This site is crowded with positive charge. On a bacterial DUF98 domain-containing protein from Actinomycetes, the patch to be covered includes Arg48, Arg90, Arg112 and Arg163, with a lone acid, Asp50, among them. Between the charges lie small, greasy residues: Ala47, Val80, Ala82, Ala85 and Val87. A binder has to answer the arginines with acids or hydrogen bonds and still offer something nonpolar to the alanines and valines.

The binder is an antibody Fv, with a heavy chain (HC) and a light chain (LC). Numbering runs sequentially along each chain, so it won't match the usual antibody schemes. Every verdict on binding below is read from a predicted interface, and the structures are modelled too; nothing here has been measured.

Target sequence: MTPAEKSRSDLADLPQDLDVVGRLVLTTDGTVTPMLEQIVGESIVTARIDQHYTEGDHRTHDLLRVPAGERLLSRSLNLVGARSAAVYARAQSVAIPRALPPPLLHGLLRTREPIGAMLRRQKIETFREILGYEAGGEPQNRWVSRTYRIFIGGVPALLINERFTTSCLNRSSS

Starting design: VH: EVQLVESGGGLVQPGGSLRLSCAASEFTISDYEMSWVRQAPGKGLEWVSVILLSGVTFYADSVKGRFTISRDSSKNTLYLQMNSLRAEDTAVYYCARDGNHNYIAYWGQGTLVTVSS VL: DIQMTQPPSPLFASVGDRVTITCRASQSIDNFLAWYQQKPGKAPKLLIYKTSNLQSGVPSRFSGSGSETEFTLTISSLQPDDFATYYCQQYLTPLLTFGQGTKVEIK

Co-folded model of the target and the binder:
Amino acid sequence: MTPAEKSRSDLADLPQDLDVVGRLVLTTDGTVTPMLEQIVGESIVTARIDQHYTEGDHRTHDLLRVPAGERLLSRSLNLVGARSAAVYARAQSVAIPRALPPPLLHGLLRTREPIGAMLRRQKIETFREILGYEAGGEPQNRWVSRTYRIFIGGVPALLINERFTTSCLNRSSS
Amino acid sequence: EVQLVESGGGLVQPGGSLRLSCAASEFTISDYEMSWVRQAPGKGLEWVSVILLSGVTFYADSVKGRFTISRDSSKNTLYLQMNSLRAEDTAVYYCARDGNHNYIAYWGQGTLVTVSS
Amino acid sequence: DIQMTQPPSPLFASVGDRVTITCRASQSIDNFLAWYQQKPGKAPKLLIYKTSNLQSGVPSRFSGSGSETEFTLTISSLQPDDFATYYCQQYLTPLLTFGQGTKVEIK
Repeated sequence: MTPAEKSRSDLADLPQDLDVVGRLVLTTDGTVTPMLEQIVGESIVTARIDQHYTEGDHRTHDLLRVPAGERLLSRSLNLVGARSAAVYARAQSVAIPRALPPPLLHGLLRTREPIGAMLRRQKIETFREILGYEAGGEPQNRWVSRTYRIFIGGVPALLINERFTTSCLNRSSS
Repeated sequence: EVQLVESGGGLVQPGGSLRLSCAASEFTISDYEMSWVRQAPGKGLEWVSVILLSGVTFYADSVKGRFTISRDSSKNTLYLQMNSLRAEDTAVYYCARDGNHNYIAYWGQGTLVTVSS
Repeated sequence: DIQMTQPPSPLFASVGDRVTITCRASQSIDNFLAWYQQKPGKAPKLLIYKTSNLQSGVPSRFSGSGSETEFTLTISSLQPDDFATYYCQQYLTPLLTFGQGTKVEIK
């Protein structure tokens, strides 16, 4: 499911079954991966990267303020524990290649680095706007997701959906 | 076209070692997640190991501590170092590319490893 | 570990039959499910990814469906080339797992 599909009118407020750690992770306008590493106690790496150019859809183009037919870069990946292989989060992004600084675009095409970490390492100034949250899954495998945009130079550059397992977010009870 | 060619299989005694190689062409091996998958004679497919783009590796429990996956970007080659081999390691070993499509799309033709006294 | 279960082999069928092969995951894998075909002495071949997406070059008589823990591969009208073993595989986690395989044999 694309980030635009997740940002439709069915997005809800923050789920009520999260503890304080989960609420902080989901509401931050900072980079999530370092927070997750502290919560789970291991390094987190990317896996299962699928990246391709796409035409996107009408809603995606509206949210990113680009004309119909603008070619977009779609990327999906899992954030996994480097020792455990546990899947802590799944991320899907759609980016406007021509809106990205060239070093950021090159990093997306050539590395496994999470987008937030690339932005930080390259010292790219951004504004992150959370559009909403969604929850779902079976009782044993509950998840919560957020959808947000990243602005670079005052224009939208990326649309991102991140899905987290509630077990990794509600770790204070364990 | 993408090609994966395995080599290094053969007959080895229990407790012995082998190193499998997988030469890749038409793509750069370090740009993809790479796996080894094996199939014992008359049996199903069993995933063995993966190396992620980051260099992080994972292993099936049955081989953990005995097998090591690695890659050499200068030779565009994937390796599987197999130590302390057991009879149950007898199988055809496939080199497999996954990663950019979240599933295994390309398989080599396999190399046979036989562990027998 | 996520265990993948396929029904016992073999499955006997005739040319022209509609064949359905099932696969069950021990926990939800969303739609991260692939199907492979393998003939004796050959490497496996990808048929379907993401539960229902047909790989390029695979005949349209193959289709996939399901979600979460229950999945099916369907061959709408079995052809002689379709007698083979079929494996499901989850790829939600980097610790990949395959089903045991379902061999389709001539009746």

At the start, HC Glu33 and Asp98 form salt bridges with target Arg48, and LC Asp30 does the same with Arg90 and Arg163. HC Phe58 lies against Ala82 and Ala85, while the third LC loop covers Val80, Ala85 and Val87. Each mutant below is compared with the parent, meaning the best design so far.

## HC p.Glu33Trp with HC p.Asp98Glu

Swap in HC p.Glu33Trp and p.Asp98Glu and the binder ends up, by prediction, much weaker. The parent stays. Both original residues, in the first and third HC loops, pair with target Arg48, and Glu33 also hydrogen-bonds to that arginine's backbone. The mutant has no reliable modelled pose, so its new contacts can't be read. Tryptophan removes a negative charge facing an arginine, which probably hurts; p.Asp98Glu keeps its charge, and its share is unknown.

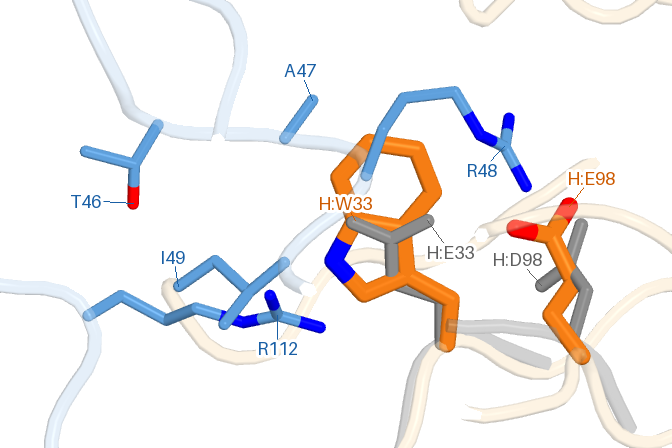
HC p.Glu33Trp and p.Asp98Glu laid onto the earlier pose, old side chains gray, new ones orange, and target residues Thr46, Ala47, Arg48, Ile49 and Arg112 blue. Throughout, dashed lines are the polar contacts of just the one model drawn; the text counts only contacts that most of the models share.

## HC p.Leu52Met with LC p.Thr93Ser

Should HC p.Leu52Met and LC p.Thr93Ser be adopted, the target is predicted to be held more tightly. This mutant becomes the new parent. In the second HC loop, Met52 keeps Leu52's contact with target Ala47. In the third LC loop, Thr93 touches Val87, whereas Ser93 makes a backbone hydrogen bond to Arg48. Elsewhere, HC His101 gains a hydrogen bond to Arg112 and LC Phe32 reaches Arg48, while Glu33 loses its hydrogen bond to Arg48's backbone. The extra polar contacts with arginines may explain the gain, but the two substitutions can't be separated.

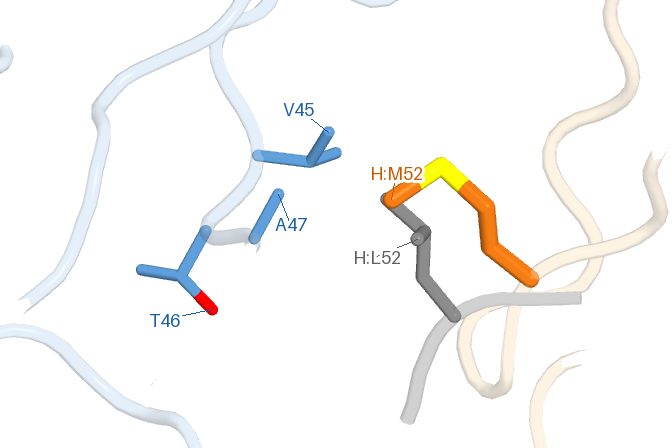
HC p.Leu52Met beside target residues Val45, Thr46 and Ala47.

## HC p.Glu33Lys and p.Asn102Gly with LC p.Leu95Tyr

In this model, HC p.Glu33Lys and p.Asn102Gly with LC p.Leu95Tyr appear to leave the binder much worse at binding the target. The parent is kept. There, Glu33 holds a salt bridge with target Arg48, Asn102 makes slight contact with Arg48 and Ile49, and LC Leu95 sits against Ala85. No dependable pose emerges for the mutant. The likeliest problem is Lys33, which puts a positive charge where a negative one was meeting an arginine, though the other two substitutions may contribute.

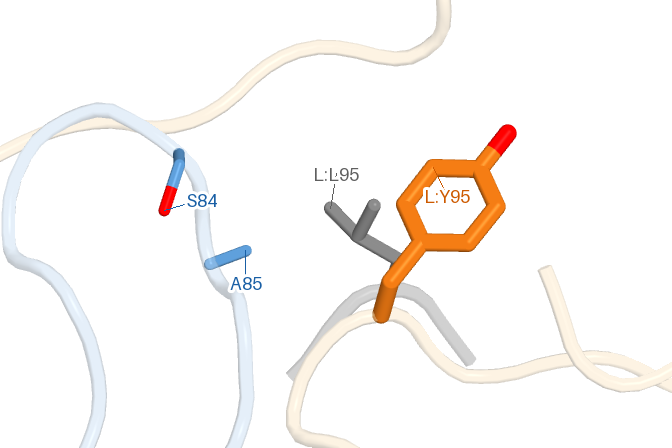
LC p.Leu95Tyr laid onto the earlier pose, near target residues Ser84 and Ala85.

## HC p.His101Glu with LC p.Pro94Ala

Looked at HC p.His101Glu and LC p.Pro94Ala today. Predicted call: a large loss of binding, so the parent stands. Its His101, in the third HC loop, touches and hydrogen-bonds to target Arg112, and LC Pro94 rests against Val80 and Ala85. The mutant's pose is too uncertain to interpret. An acid near Arg112 looks reasonable on charge alone, so the contacts don't explain this result. Alanine does offer less nonpolar surface than proline, which may matter at Val80.

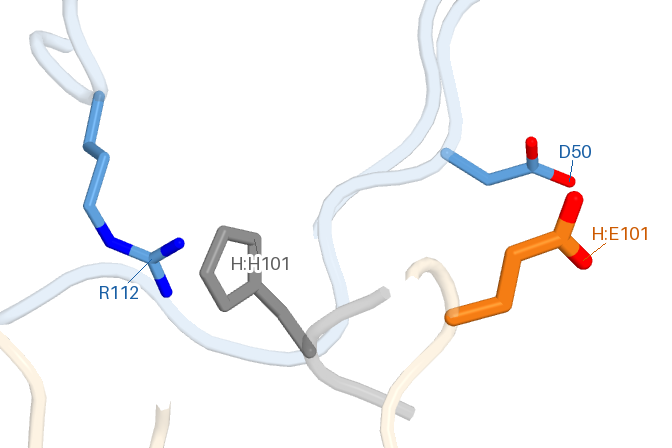
HC p.His101Glu laid onto the earlier pose, with target residues Asp50 and Arg112.

## LC p.Ser93Thr with LC p.Pro94Thr

Swap in LC p.Ser93Thr and p.Pro94Thr and the binder is expected to end up far weaker. The parent carries on unchanged. Thr93 returns to touching target Val87 and gives up the backbone hydrogen bond to Arg48. Thr94 has only glancing contact with Ala47 and Val80, where Pro94 sat firmly against Val80 and Ala85. The contacts of HC His101 with Arg112 and LC Phe32 with Arg48 go too, although HC Met52 picks up Val45. A more polar residue at 94 probably suits this nonpolar spot less well.

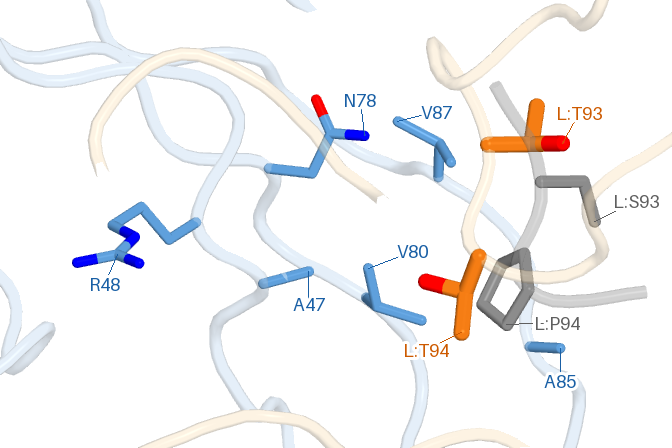
LC p.Ser93Thr and p.Pro94Thr among target residues Ala47, Arg48, Asn78, Val80, Ala85 and Val87.

## LC p.Phe32Leu, p.Leu92Tyr and p.Leu95Arg

Should LC p.Phe32Leu, p.Leu92Tyr and p.Leu95Arg be adopted, the model expects the target to be held more tightly. All three carry forward in the new parent. Leu32 touches both target Arg48 and Arg90, where Phe32 touched only Arg48. Tyr92 keeps the backbone hydrogen bond to Asn78 and adds contact with Val87. Arg95 still lies against Ala85. Nearby, LC Ser28 gains a hydrogen bond to Arg163 and Asp30 one to Gln92. On the HC side, Met52 loses Ala47 and His101 loses Arg112. The broader LC contact plausibly outweighs those losses, but no single substitution can claim the credit.

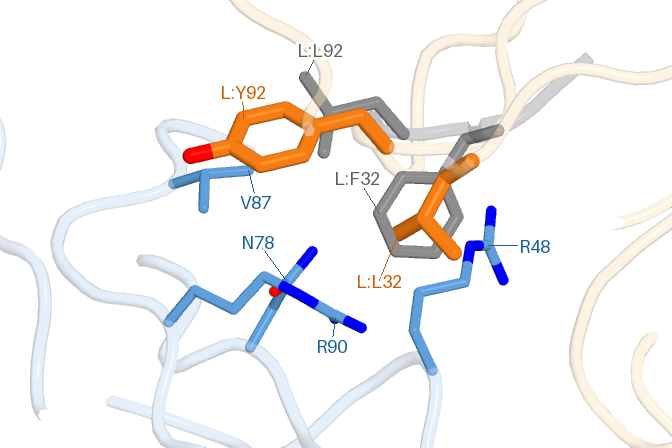
LC p.Phe32Leu and p.Leu92Tyr with target residues Arg48, Asn78, Val87 and Arg90.

## LC p.Asn31Leu with LC p.Lys50Asp

In this model, LC p.Asn31Leu and p.Lys50Asp appear to leave the binder worse at binding the target. The parent remains. Its Lys50, in the second LC loop, forms a salt bridge with target Asp50; the new aspartate instead sets two negative charges close together, the probable cause of the loss. Residue 31 matters less by contact: Asn31 only brushes Arg90, and Leu31 only brushes Met1. Asp30 also loses its hydrogen bond to Gln92.

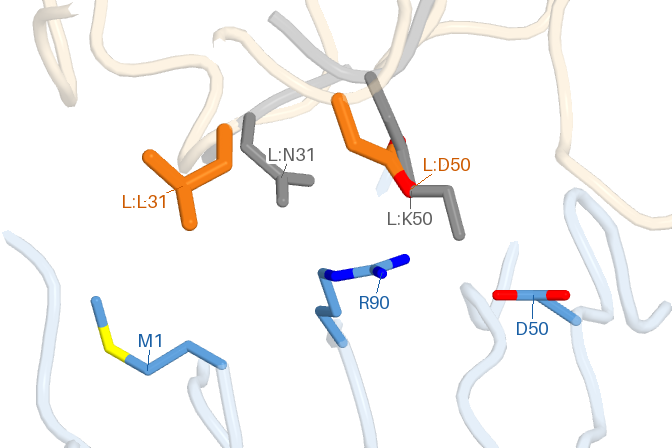
LC p.Asn31Leu and p.Lys50Asp near target residues Met1, Asp50 and Arg90.

## LC p.Tyr92Arg with LC p.Arg95Asn

Looked at LC p.Tyr92Arg and p.Arg95Asn today. Predicted call: binding drops sharply, and the parent is retained. In it, Tyr92 has a backbone hydrogen bond to target Asn78 and rests on Val87, while Arg95 lies along Ala85. The mutant yields no trustworthy pose. Replacing an aromatic ring with a charged chain beside a valine is a plausible fault, but p.Arg95Asn could be costing binding as well.

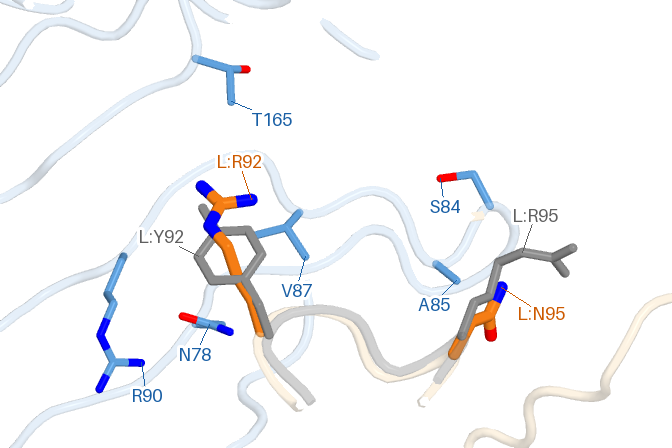
LC p.Tyr92Arg and p.Arg95Asn laid onto the earlier pose, with target residues Asn78, Ser84, Ala85, Val87, Arg90 and Thr165.

## HC p.Val56Ala with LC p.Tyr91Phe and p.Ser93Asp

Swap in HC p.Val56Ala with LC p.Tyr91Phe and p.Ser93Asp and the binder is predicted to be weaker. The parent holds its place. Strikingly little changes at the substituted positions: residue 56 makes only slight contact with target Ala82 either way, Phe91 keeps both the backbone hydrogen bond and the side-chain contact with Arg48, and Asp93 keeps its backbone hydrogen bond to Arg48. The one listed loss is LC Leu32's contact with Arg48. That alone doesn't clearly account for the drop.

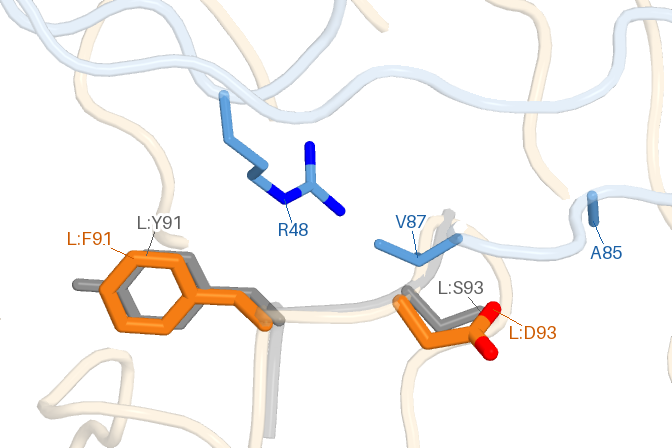
LC p.Tyr91Phe and p.Ser93Asp around target residues Arg48, Ala85 and Val87.

## LC p.Ser93Ala with LC p.Pro94Asn

Should LC p.Ser93Ala and p.Pro94Asn be adopted, the target is predicted to be held much more weakly. The parent is unchanged. Ala93 preserves the backbone hydrogen bond to target Arg48, as it needs no particular side chain. At 94, proline's firm contact with Val80 gives way to faint touches on Ala47, Arg48 and Val80, and LC Leu32 loses Arg90. Polar asparagine is probably a poorer partner for Val80 than proline.

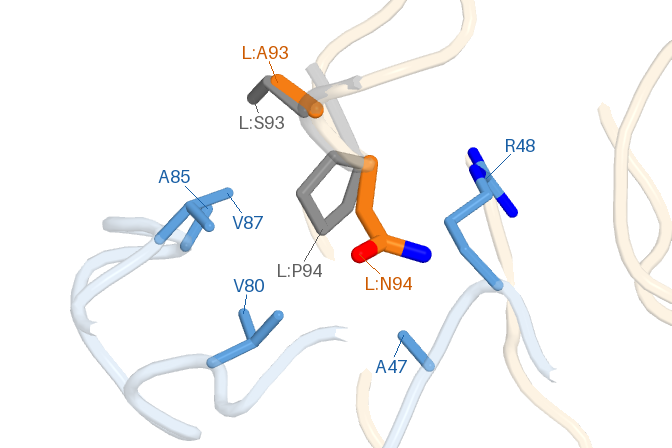
LC p.Ser93Ala and p.Pro94Asn with target residues Ala47, Arg48, Val80, Ala85 and Val87.

## HC p.Asn100Gly with LC p.Lys50Leu

In this model, HC p.Asn100Gly and LC p.Lys50Leu appear to leave the binder worse at binding the target. The parent continues. Leu50 has no lasting contact, so the salt bridge between Lys50 and target Asp50 disappears, which is the likely cost. HC residue 100 lies at the edge, lightly touching Ile49 before and Ile49 and Asp50 after. HC Met52 regains Ala47, but LC Asp30 loses its hydrogen bond to Gln92.

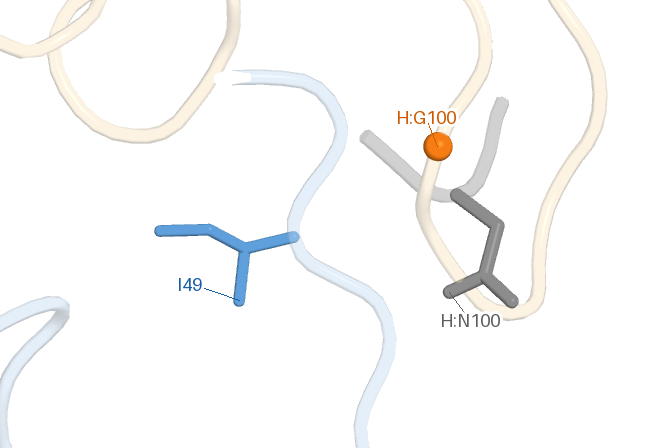
HC p.Asn100Gly near target residue Ile49, with the old binder laid onto the new pose.

## LC p.Asp30Thr with LC p.Leu32Ser

Looked at LC p.Asp30Thr and p.Leu32Ser today. Predicted call: much weaker binding, with the parent kept. Asp30, in the first LC loop, makes a salt bridge with target Arg90 and a hydrogen bond to Gln92; Thr30 retains only loose contact with Arg90. Leu32 spans Arg48 and Arg90, while Ser32 just grazes Arg90. LC Pro94 gains Ala85. Losing a negative charge opposite an arginine is a likely cause, with the smaller side chain at 32 possibly adding to it.

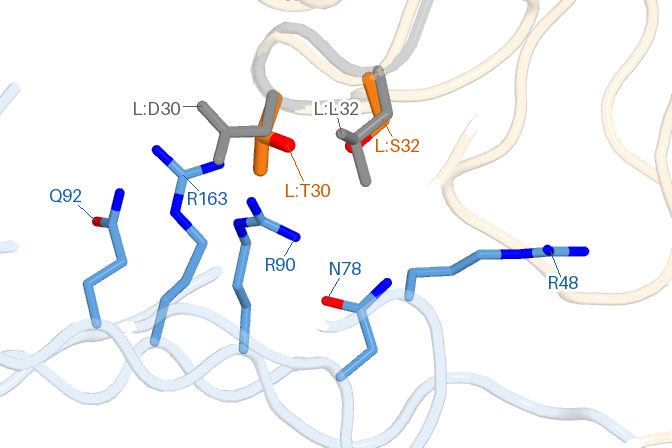
LC p.Asp30Thr and p.Leu32Ser beside target residues Arg48, Asn78, Arg90, Gln92 and Arg163.

## HC p.Phe58Glu with LC p.Asn31Trp

Swap in HC p.Phe58Glu and LC p.Asn31Trp and the predicted result is a far weaker binder. The parent survives. Phe58, in the second HC loop, lies against target Ala82 and Ala85, and LC Asn31 scarcely meets Arg90. The mutant's modelled pose can't be relied on. A charged glutamate is probably a bad match for two alanines, though the bulky tryptophan is also a suspect.

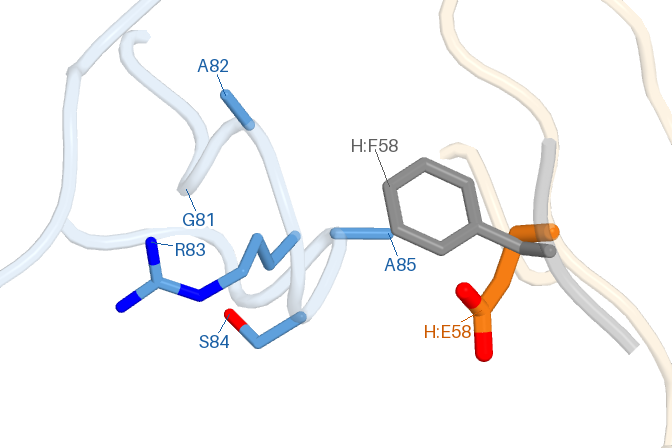
HC p.Phe58Glu with target residues Gly81, Ala82, Arg83, Ser84 and Ala85.

## HC p.Phe58Tyr with LC p.Asn31Asp

Should HC p.Phe58Tyr and LC p.Asn31Asp be adopted, the target is predicted to be held about equally tightly. The parent is not replaced. Tyr58 keeps the contacts with target Ala82 and Ala85 and adds side-chain hydrogen bonds to the backbone of Gly81 and Ala82. LC Asp31, like Asn31, only skims Arg90. The preserved aromatic ring fits the even result, though the added hydrogen bonds bring no predicted gain.

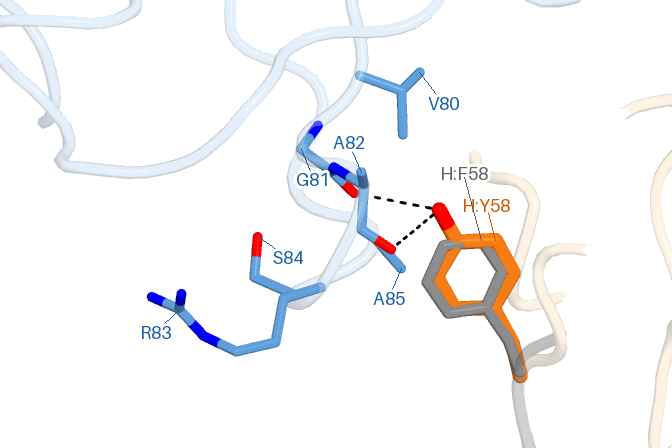
HC p.Phe58Tyr among target residues Val80, Gly81, Ala82, Arg83, Ser84 and Ala85.

## HC p.Phe58His with LC p.Leu32Lys and p.Tyr91Trp

In this model, HC p.Phe58His with LC p.Leu32Lys and p.Tyr91Trp appears to leave the binder worse at binding the target. The parent stays in place. His58 touches target Arg83 and Ala85 but leaves Ala82. Lys32 has slight contact with Arg48 and none with Arg90, while Trp91 retains Tyr91's contacts with Arg48. LC Glu68 gains a salt bridge with Arg90 and Tyr92 a hydrogen bond to it; Ser28 loses Arg163 and Asp30 loses Gln92. A positive lysine among arginines is a probable weakness.

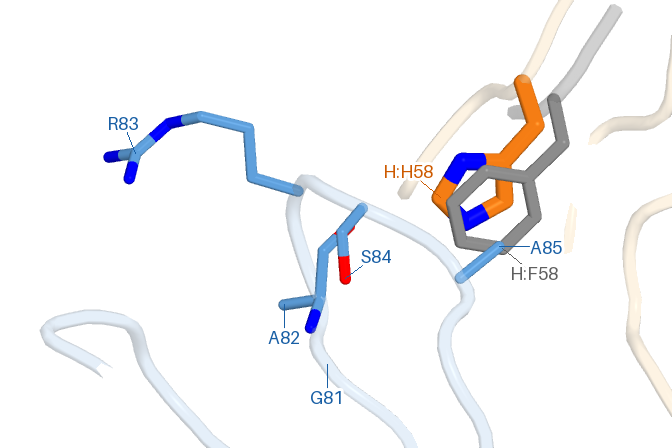
HC p.Phe58His with target residues Gly81, Ala82, Arg83, Ser84 and Ala85.

## HC p.Asn102Arg with LC p.Gln27Arg

Looked at HC p.Asn102Arg and LC p.Gln27Arg today. Predicted call: binding is greatly reduced, and the parent is kept. Arg102 touches target Ala47 as well as Arg48, which is more contact than Asn102 makes. Yet HC Glu33 loses its salt bridge with Arg48, and LC Ser28 and Asp30 lose their hydrogen bonds to Arg163 and Gln92. Arg27 has a weaker hold on Asn141 than Gln27. Adding positive charge to a positive site is the likely trouble.

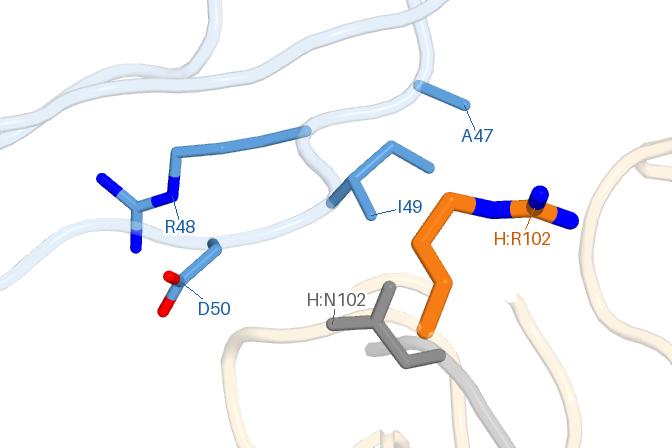
HC p.Asn102Arg near target residues Ala47, Arg48, Ile49 and Asp50.

## HC p.Phe58Tyr with LC p.Tyr91Arg

Swap in HC p.Phe58Tyr and LC p.Tyr91Arg and the binder is modelled as weaker. The parent is retained. Tyr58 again holds target Ala82 and Ala85, with a hydrogen bond to Gly81's backbone. Arg91 stays against Arg48 but sets like charges together and loses the backbone hydrogen bond. LC Leu32 also leaves Arg48, and Ser28 and Asp30 lose their hydrogen bonds. Since p.Phe58Tyr was also in the mutant predicted to match the parent, p.Tyr91Arg is the stronger suspect, though the partner substitutions differ.

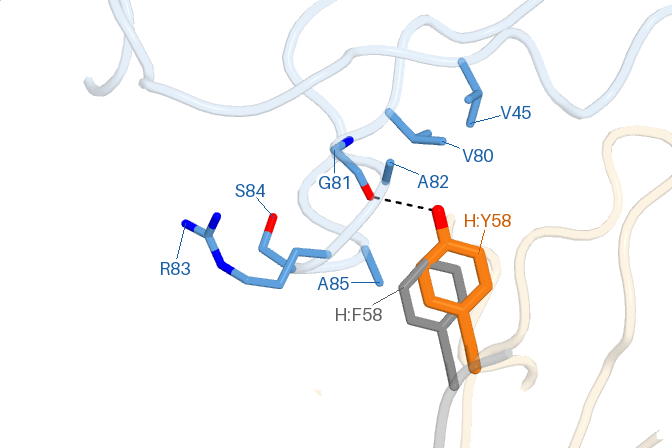
HC p.Phe58Tyr with target residues Val45, Val80, Gly81, Ala82, Arg83, Ser84 and Ala85.

## The design that stands

The overall best is the mutant carrying HC p.Leu52Met and LC p.Phe32Leu, p.Leu92Tyr, p.Thr93Ser and p.Leu95Arg. It is predicted to bind far better than the starting design.

Final design: VH: EVQLVESGGGLVQPGGSLRLSCAASEFTISDYEMSWVRQAPGKGLEWVSVIMLSGVTFYADSVKGRFTISRDSSKNTLYLQMNSLRAEDTAVYYCARDGNHNYIAYWGQGTLVTVSS VL: DIQMTQPPSPLFASVGDRVTITCRASQSIDNLLAWYQQKPGKAPKLLIYKTSNLQSGVPSRFSGSGSETEFTLTISSLQPDDFATYYCQQYYSPRLTFGQGTKVEIK

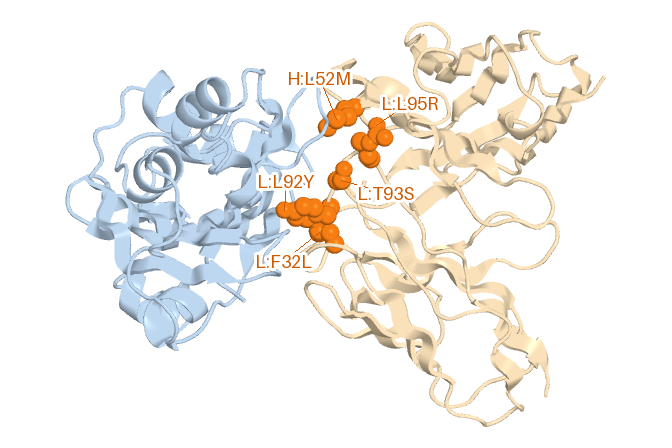
The whole final complex, target pale blue and binder pale orange, with the side chains that differ from the start shown as orange spheres.

## What this target wants from a binder

Substitutions always came in groups, so these lessons are what the predictions favor, not isolated effects.

They favor acids facing the arginines: HC Glu33 toward Arg48 and LC Asp30 toward Arg90. Both mutants that replaced Glu33 were predicted to be much weaker, as was the one that replaced Asp30. The reverse holds at target Asp50, where LC Lys50 supplies the positive charge; neither aspartate nor leucine was a good stand-in.

Against Ala82 and Ala85, HC 58 favors an aromatic ring, phenylalanine or tyrosine; the mutants with glutamate and histidine fared worse. LC 94 favors proline against Val80, since alanine, threonine and asparagine all appeared in much weaker mutants. LC 92 does well with tyrosine, next to Val87, and LC 32 with leucine, between Arg48 and Arg90.

LC Tyr91 and Ser93 both make backbone hydrogen bonds to Arg48. Keeping that bond was not enough to protect the mutants altered there, so these residues are best left alone, even if the reason is unclear. HC Asn102 also looks worth keeping, as both mutants that changed it were much weaker.

Above all, avoid placing new positive charge against the arginines, as in the mutants with lysine at HC 33 or LC 32, or arginine at HC 102 or LC 91. Arginine is not barred everywhere: at LC 95 it lies along Ala85 in the best design. More contact is not automatically better either, as HC p.Asn102Arg shows; what matters is whether the chemistry matches the residue across from it.